A surface crowded with lysines and arginines asks a binder to accommodate positive charge while finding enough nonpolar area to bury. This site on bacterial SsrA-binding protein is such a surface, with a few hydrophobic side chains among long, flexible basic ones.

Target sequence: MRIINKKARFDYKLFDRFEAGIVLVGEDVKVLKALRNLSGSHAKILSGEVFLISPMFTKAKKLLLHKSEIVSVATKMKQKGLTLVPLSVYTKGRIFKVGLAFGKAKRKFEKREAIKKRDLEKETRLR

Starting minibinder, 65 residues: QTYAESIYDAYQEAKAKAKDEESLKKLEEAYNRMVENGYPDDLFNEFGDAMEEAMDEEDFIELMQ

Computed backbone of the complex, before any changes:
């Protein structure tokens, strides 16, 4: 089983990929299989731990990382102004893993022009 | 380097690797609809589904990683 974040590579410039463990229960697995997309998921550091936060889960999920890895992640995010981006959830043997990367947000300025064009086209069709 | 540019690049790669004419046509329609409407999340999802359908699994995963 592998579920990918279909928006991540477009929303961010990604680099320095790594993986972490995660504990999921049957309810979580059902939701992942039904939605098959990690869109809207985030990774954050809270109280010295890294969490996966997603609208599909009722609770934030603690990621399993060594302390040295957590320190390294926190330092990179802070010093370089980077976001921690979840890319995938997958099985490796009997264990669930989360693929992660550091990300820098891309510009999206072109969306405004397309929205204006769409609204104009709707008005024209009604006439 | 922009959001729109990265989507365009992915679209061109998916078109080049499309399995058949029907899936290519659906991909083009999904891309155009998304662009014309300013990349709303629902149309992005349709575009992503169209790429997944048009490409074999290995190519799609490689593209989207």
């Amino acid at each position: 089983m592998r579920i990918i974040n279909k928006k991540a590579r477009f929303d961010y410039k990604l680099f320095d990929r790594f993986e972490a463990g995660i504990v999921l229960v049957g309810e979580d697995v059902k939701v992942l299989k039904a939605l098959r997309n990690l869109s809207g998921s985030h990774a954050k550091i809270l109280s010295g731990e890294v969490f996966l936060i997603s609208p599909m889960f009722t609770k934030a999920k603690k990621l399993l990382l060594h302390k040295s890895e957590i320190v390294s992640v926190a330092t990179k995010m802070k010093q370089k102004g980077l976001t921690l981006v979840p890319l995938s959830v997958y099985t490796k043997g009997r264990i669930f893993k989360v693929g992660l990367a550091f990300g820098k947000a891309k510009r999206k300025f072109e969306k405004r022009e397309a929205i204006k064009k769409r609204d104009l086209e709707k008005e024209t069709r009604l006439r | 380097q922009t959001y729109a540019e990265s989507i365009y690049d992915a679209y061109q790669e998916a078109k080049a690797k499309a399995k058949d004419e029907e899936s290519l046509k659906k991909l083009e329609e999904a891309y155009n609809r998304m662009v014309e409407n300013g990349y709303p999340d629902d149309l992005f999802n349709e575009f992503g589904d169209a790429m997944e359908e048009a490409m074999d699994e290995e190519d799609f995963i490689e593209l989207m990683q």

Every structure and outcome here is a structure prediction model's reading of the interface, and none is a laboratory measurement.

At the start, binder Tyr3, Ile7 and Ala10 in helix 1, Phe44 in helix 3 and Met64 in helix 4 surround target Phe10. Binder Asp41 pairs with target Lys7, and binder Asp49 and Glu52 with target Lys6. Each candidate makes replacements in the running best, initially this starting binder.

## Candidate 1

Ile7Val/Asn37His/Phe44Glu ranks far worse than the running best. Binder Val7 still touches target Phe10, and position 37 stays off the interface. Binder Phe44 lies against target Lys6, Lys7 and Phe10, whereas Glu44 forms salt bridges with target Lys7 and Lys111, close to the like-charged Asp11. The pose shifts. Ion pairs may be poor compensation for lost nonpolar packing, although this replacement is not tested alone.

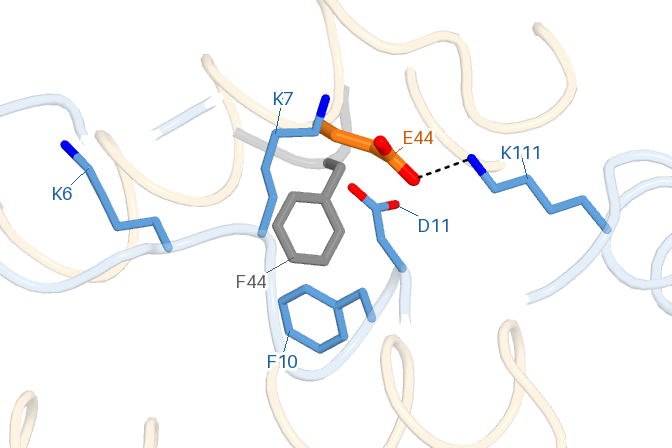
Phe44Glu, with the old side chain gray, the new one orange, and target Lys6, Lys7, Phe10, Asp11 and Lys111 blue. Throughout, dashed lines are the polar contacts of just the one model drawn; the text counts only contacts that most of the models share.

## Candidate 2

With Ala10Gln/Val35Ile/Phe44Thr, predicted affinity decreases sharply. In the running best, binder Ala10 and Phe44 both meet target Phe10, while binder Val35 in helix 2 has no stable contact. The candidate cannot be placed reliably, so its contacts are unknown. A longer polar side chain at 10 and a short polar one at 44 could each spoil the enclosure of the target's ring.

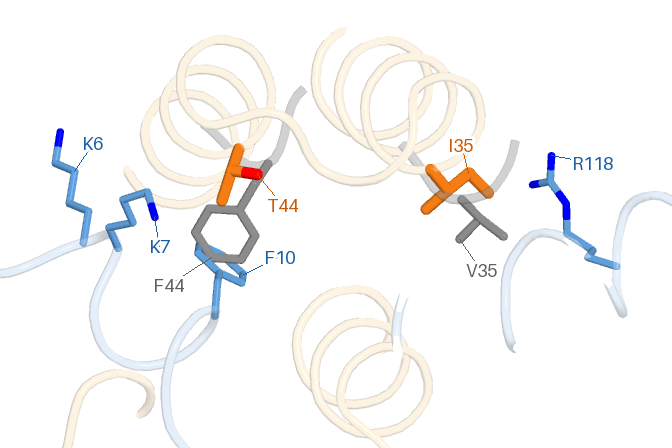
Phe44Thr and Val35Ile with target Lys6, Lys7, Phe10 and Arg118.

## Candidate 3

Glu36Pro/Asp41Glu leaves predicted binding essentially unchanged and is not carried forward. Binder position 36 has no lasting target contact with either side chain. Binder Glu41 keeps the salt bridge to target Lys7, suggesting that the flexible lysine accommodates an acid longer by one methylene.

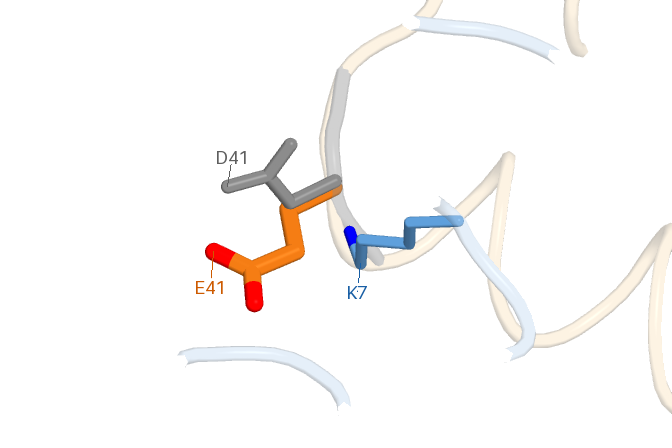
Asp41Glu beside target Lys7, with the old binder superimposed on the new pose.

## Candidate 4

Glu52Asn/Leu63Met underperforms heavily in silico. Binder Glu52 pairs with target Lys6 and Arg36, and the backbone of binder Leu63 hydrogen-bonds to target Arg9. No dependable pose emerges after the change. Neutral asparagine cannot form salt bridges, whereas methionine keeps the same backbone groups, so the lost charge is the likelier cause.

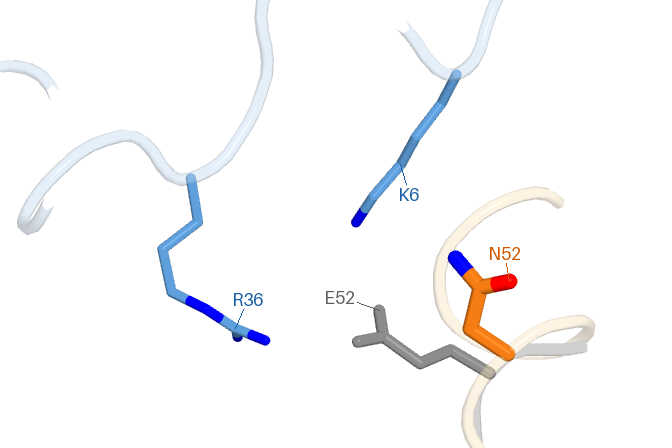
Glu52Asn overlaid on the earlier pose, with target Lys6 and Arg36.

## Candidate 5

Predicted binding is greatly reduced by Gly38Trp/Met64Trp. Binder Met64 fits among target Ile4, Lys6 and Phe10, and a rigid indole may be too bulky for that space. Binder Gly38 has no regular target partner, but its loop may need glycine's conformational freedom. The new pose is too uncertain to distinguish these explanations.

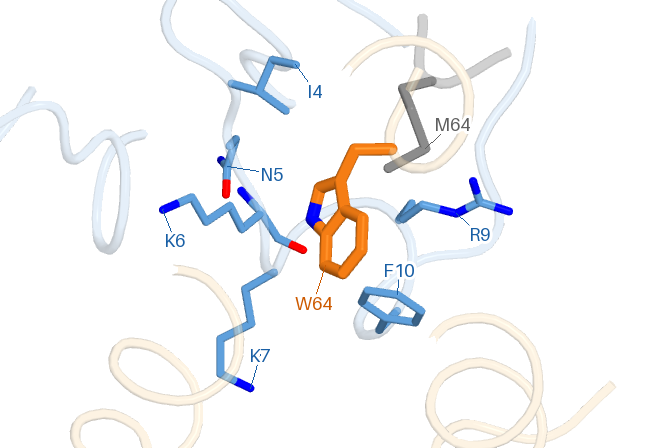
Met64Trp among target Ile4, Asn5, Lys6, Lys7, Arg9 and Phe10.

## Candidate 6

Val35Met/Tyr39Leu ranks much worse. Neither binder position has a stable target contact beforehand, and both new side chains reach target Ile115. Binder Ala4, Ile61 and Met64 also pick up target Ala114, Ile4 and Arg9, respectively, while binder Phe44 loses target Lys6. These mostly added contacts do not explain the drop.

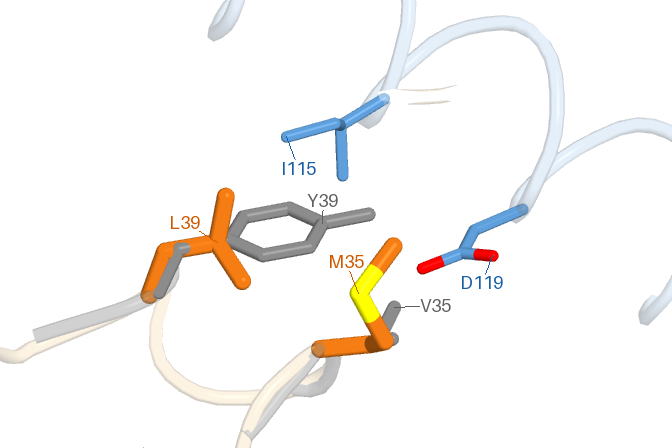
Val35Met and Tyr39Leu with target Ile115 and Asp119, the old binder superimposed on the new pose.

## Candidate 7

For Thr2Gln/Phe44Gln/Gln65Tyr, predicted affinity decreases steeply. Binder Gln2 rests on target Lys106. Binder Tyr65 retains the backbone hydrogen bond to target Arg17, lies against target Arg17, Leu87 and Ser88, and hydrogen-bonds to that serine. Binder Gln44, however, keeps only target Lys7, giving up Lys6 and Phe10. Although binder Met51 now reaches target Phe10, a polar residue at 44 plausibly costs more than the termini gain.

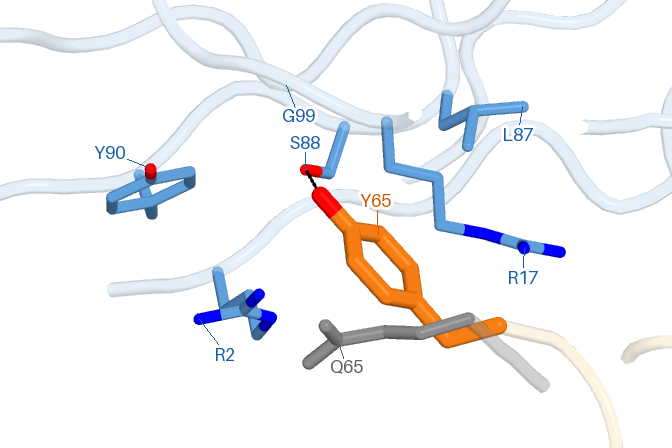
Gln65Tyr with nearby target residues, including Arg17, Leu87 and Ser88.

## Candidate 8

Ser6Lys/Ile7Met/Tyr39Phe underperforms by a wide margin in silico, and its placement is unresolved. In the running best, binder Ser6 hydrogen-bonds to target Lys106, so a lysine here would bring positive charges together. Met7 may also alter the binder's fit against target Phe10, and Phe39 removes a hydroxyl from a binder loop. Repulsion is a reasonable but unproven explanation.

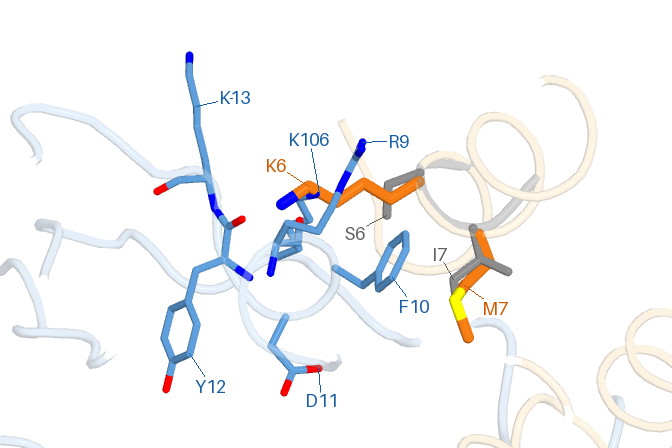
Ser6Lys and Ile7Met overlaid on the earlier pose, with target residues including Phe10 and Lys106.

## Candidate 9

Phe60Glu alone ranks far worse. Binder Phe60, in helix 4, only grazes target Ile4 and Lys6, yet the candidate has no reliable pose. The ring may support the binder's own packing or help position this helix. An added acid is not automatically favored near a target lysine.

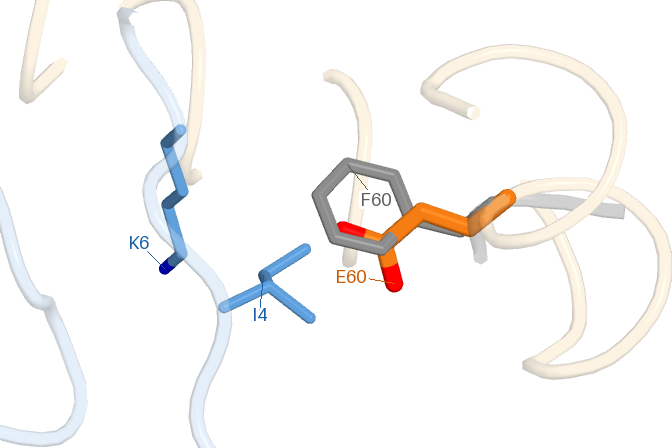
Phe60Glu overlaid on the earlier pose, beside target Ile4 and Lys6.

## Candidate 10

With Gln65Val, predicted affinity increases. The binder's last residue keeps its backbone hydrogen bond to target Arg17 and now also nestles against target Ile4 and Leu87, both in strands. A compact nonpolar side chain appears to suit this patch better than glutamine's amide. This candidate becomes the running best.

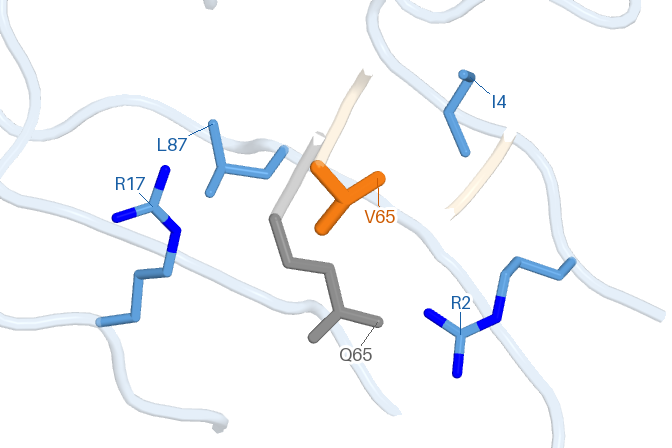
Gln65Val with target Arg2, Ile4, Arg17 and Leu87.

## Candidate 11

Thr2Ile/Phe60Asp strongly reduces predicted binding. In the running best, binder Thr2 only brushes target Lys106 and Glu110, while binder Phe60 now sits against target Ile4 and Lys6. The candidate's own contacts cannot be trusted. The result echoes Phe60Glu and suggests that an acid is unsuitable at 60, though Ile2 may contribute.

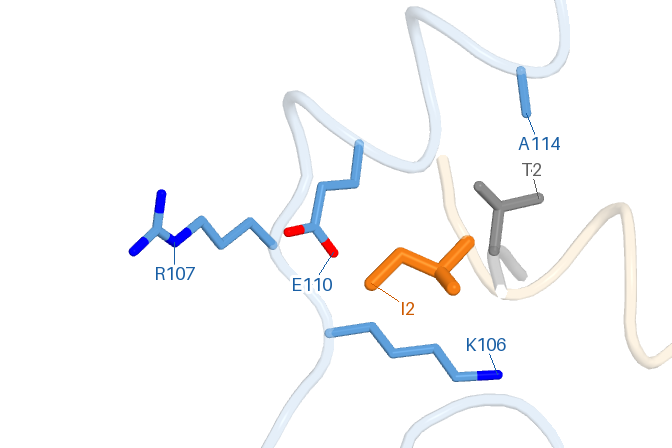
Thr2Ile overlaid on the earlier pose, with target Lys106, Arg107, Glu110 and Ala114.

## Candidate 12

Asn45Asp/Met64Ser ranks much worse and yields no well-defined pose. Binder Asn45 has only a glancing contact with target Lys7, where an acid would seem compatible. Serine at 64 is probably too short and polar to fill methionine's place among target Ile4, Lys6 and Phe10. Together with the tryptophan candidate, this suggests a need for a medium-sized nonpolar side chain, although neither isolates the position.

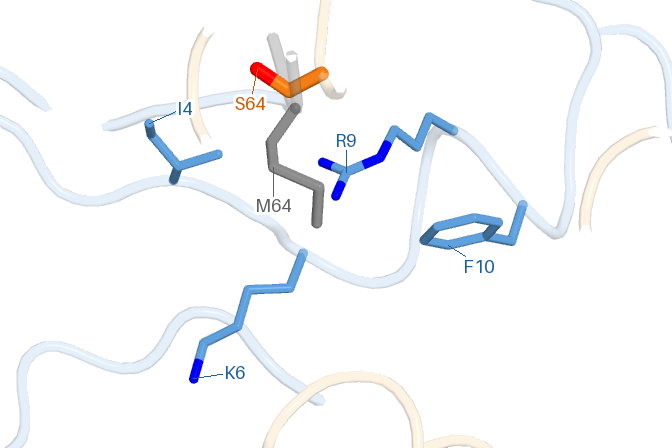
Met64Ser with target Ile4, Lys6, Arg9 and Phe10.

## Candidate 13

Predicted affinity decreases greatly with Leu63Phe/Val65Ile. Both binder positions keep their backbone hydrogen bonds, Phe63 adds packing against target Arg9, and binder Tyr3 gains target Lys106. Binder Ile65 still touches target Ile4 but exchanges target Leu87 for Arg2. A poorer fit at the terminus is possible, but the contacts do not clearly account for so large a loss.

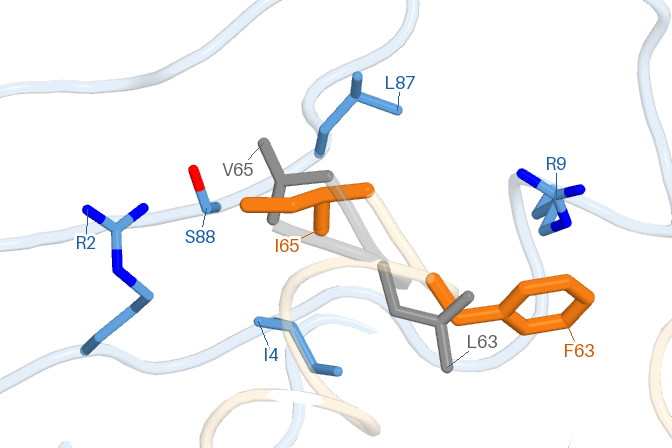
Val65Ile and Leu63Phe with target Arg2, Ile4, Arg9, Leu87 and Ser88.

## Candidate 14

Asp59Glu/Leu63Met outperforms the running best in silico, and both replacements are carried forward. Binder position 59 remains without a stable target contact, and Met63 makes the same backbone hydrogen bond to target Arg9, so the contacts leave the gain unexplained. Glutamate's greater helix propensity may help helix 4. Met63 is evidently tolerated here, which strengthens the suspicion that Glu52Asn drives the loss in candidate 4.

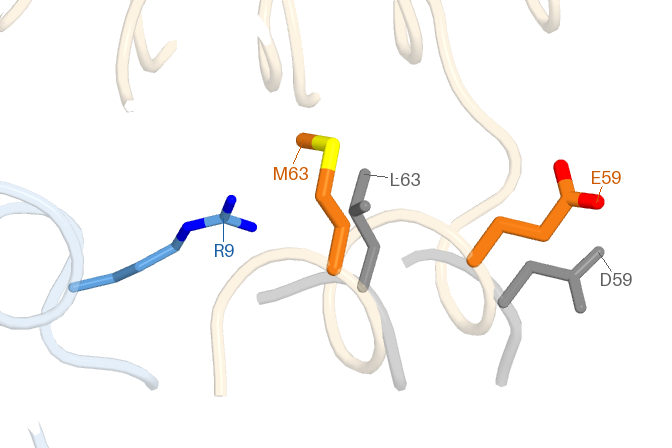
Leu63Met and Asp59Glu with target Arg9.

## Candidate 15

Ala10Lys on its own ranks far worse. Binder Lys10 still touches target Phe10, as alanine does, but brings its positive charge close to target Arg9. Since the packing contact survives, repulsion is a likely cause. Size may matter too, as the glutamine tried here also belongs to a poorly ranked candidate.

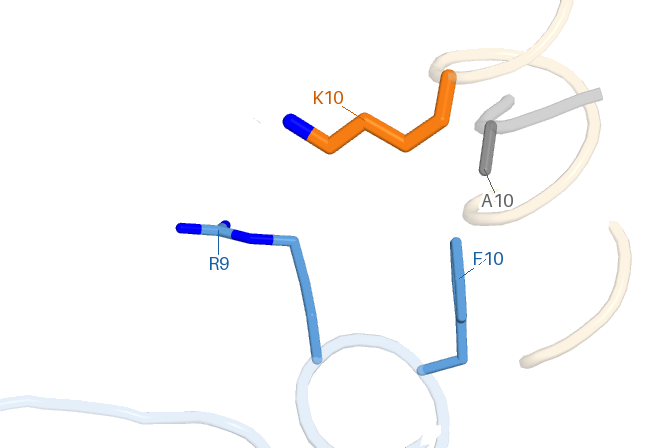
Ala10Lys beside target Arg9 and Phe10.

## Candidate 16

With Ala4Glu/Pro40Asp/Gly48Ile, predicted binding is improved, and all three replacements enter the running best. Binder Ala4 touches target Ala114, whereas Glu4 lies along target Lys108 and Lys111 and hydrogen-bonds to the latter's backbone. Binder Ile48 in helix 3 reaches target Lys6 and Phe10, where glycine has no stable contact, and loop position 40 stays off the interface.

Binder Tyr3 also gains target Lys108. In exchange, binder Asp41 and Asp49 lose their salt bridges, and binder Phe44 loses target Lys6. New nonpolar burial and an acid among lysines could outweigh those losses, but the credit cannot be divided.

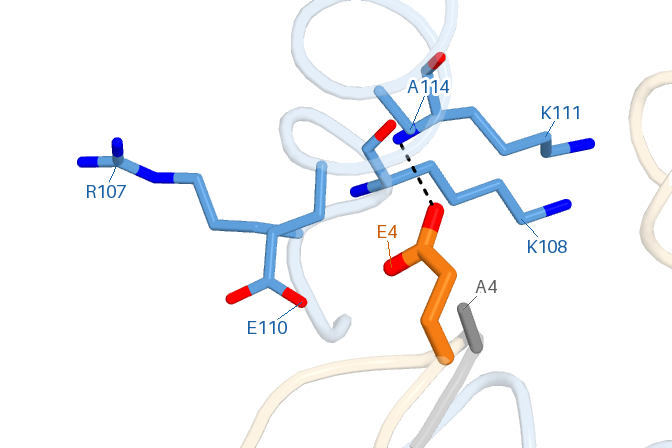
Ala4Glu with target Arg107, Lys108, Glu110, Lys111 and Ala114.

## Candidate 17

Phe44Leu ranks about the same, so Phe44 stays. Leucine keeps the contact with target Lys7 but not Phe10, and binder Met64 loses target Ile4. Meanwhile target Lys7 gains a salt bridge from binder Asp41, a hydrogen bond from Asn45 and packing from Ile48. Unlike the earlier replacements at 44, leucine is nonpolar, which may suffice now that binder Ile48 also covers target Phe10.

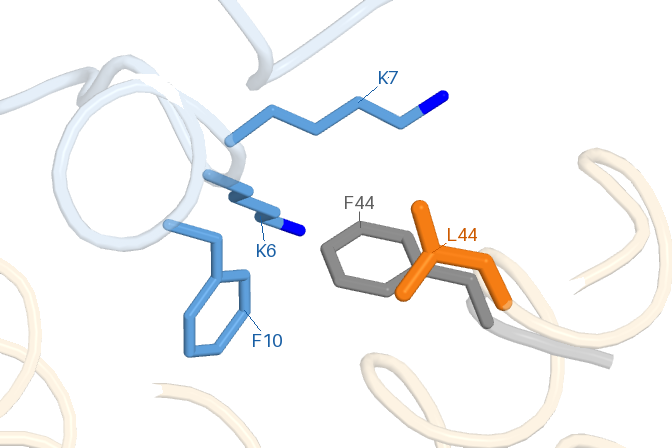
Phe44Leu with target Lys6, Lys7 and Phe10.

## The resulting design

Candidate 16 is the overall best and ranks far better than the start. It carries Ala4Glu/Pro40Asp/Gly48Ile/Asp59Glu/Leu63Met/Gln65Val, and its interface is predicted with confidence.

Final sequence: QTYEESIYDAYQEAKAKAKDEESLKKLEEAYNRMVENGYDDDLFNEFIDAMEEAMDEEEFIEMMV

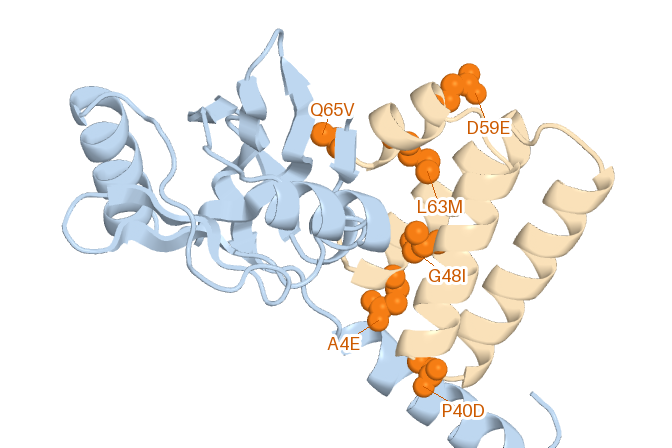
The final complex, with the target pale blue, the binder pale orange and side chains that differ from the start as orange spheres.

## What this target wants

The predictions favor a largely nonpolar enclosure of target Phe10, built from binder Tyr3, Ile7, a small Ala10, Phe or Leu at 44, Ile48 and a flexible Met64. Beside it, binder Phe60, Ile61 and Val65 cover target Ile4, with the compact valine also reaching target Leu87. Val65 is the only gain traced to a single replacement.

Around this center, the favored designs meet target lysines with acidic or polar groups: binder Glu52 at target Lys6, binder Glu4 along target Lys108 and Lys111, and binder Ser6 at target Lys106. Backbone hydrogen bonds join binder positions 3, 63 and 65 to target Arg107, Arg9 and Arg17, respectively.

The predictions most clearly disfavor lysine at binder position 10 and an acid at 60. Combined replacements also argue, less directly, against polar residues at 44, lysine at 6, loss of the acid at 52, and much larger or smaller side chains at 64. Extra contacts at the rim are no guarantee of higher predicted affinity, so the nonpolar center is the part to preserve first.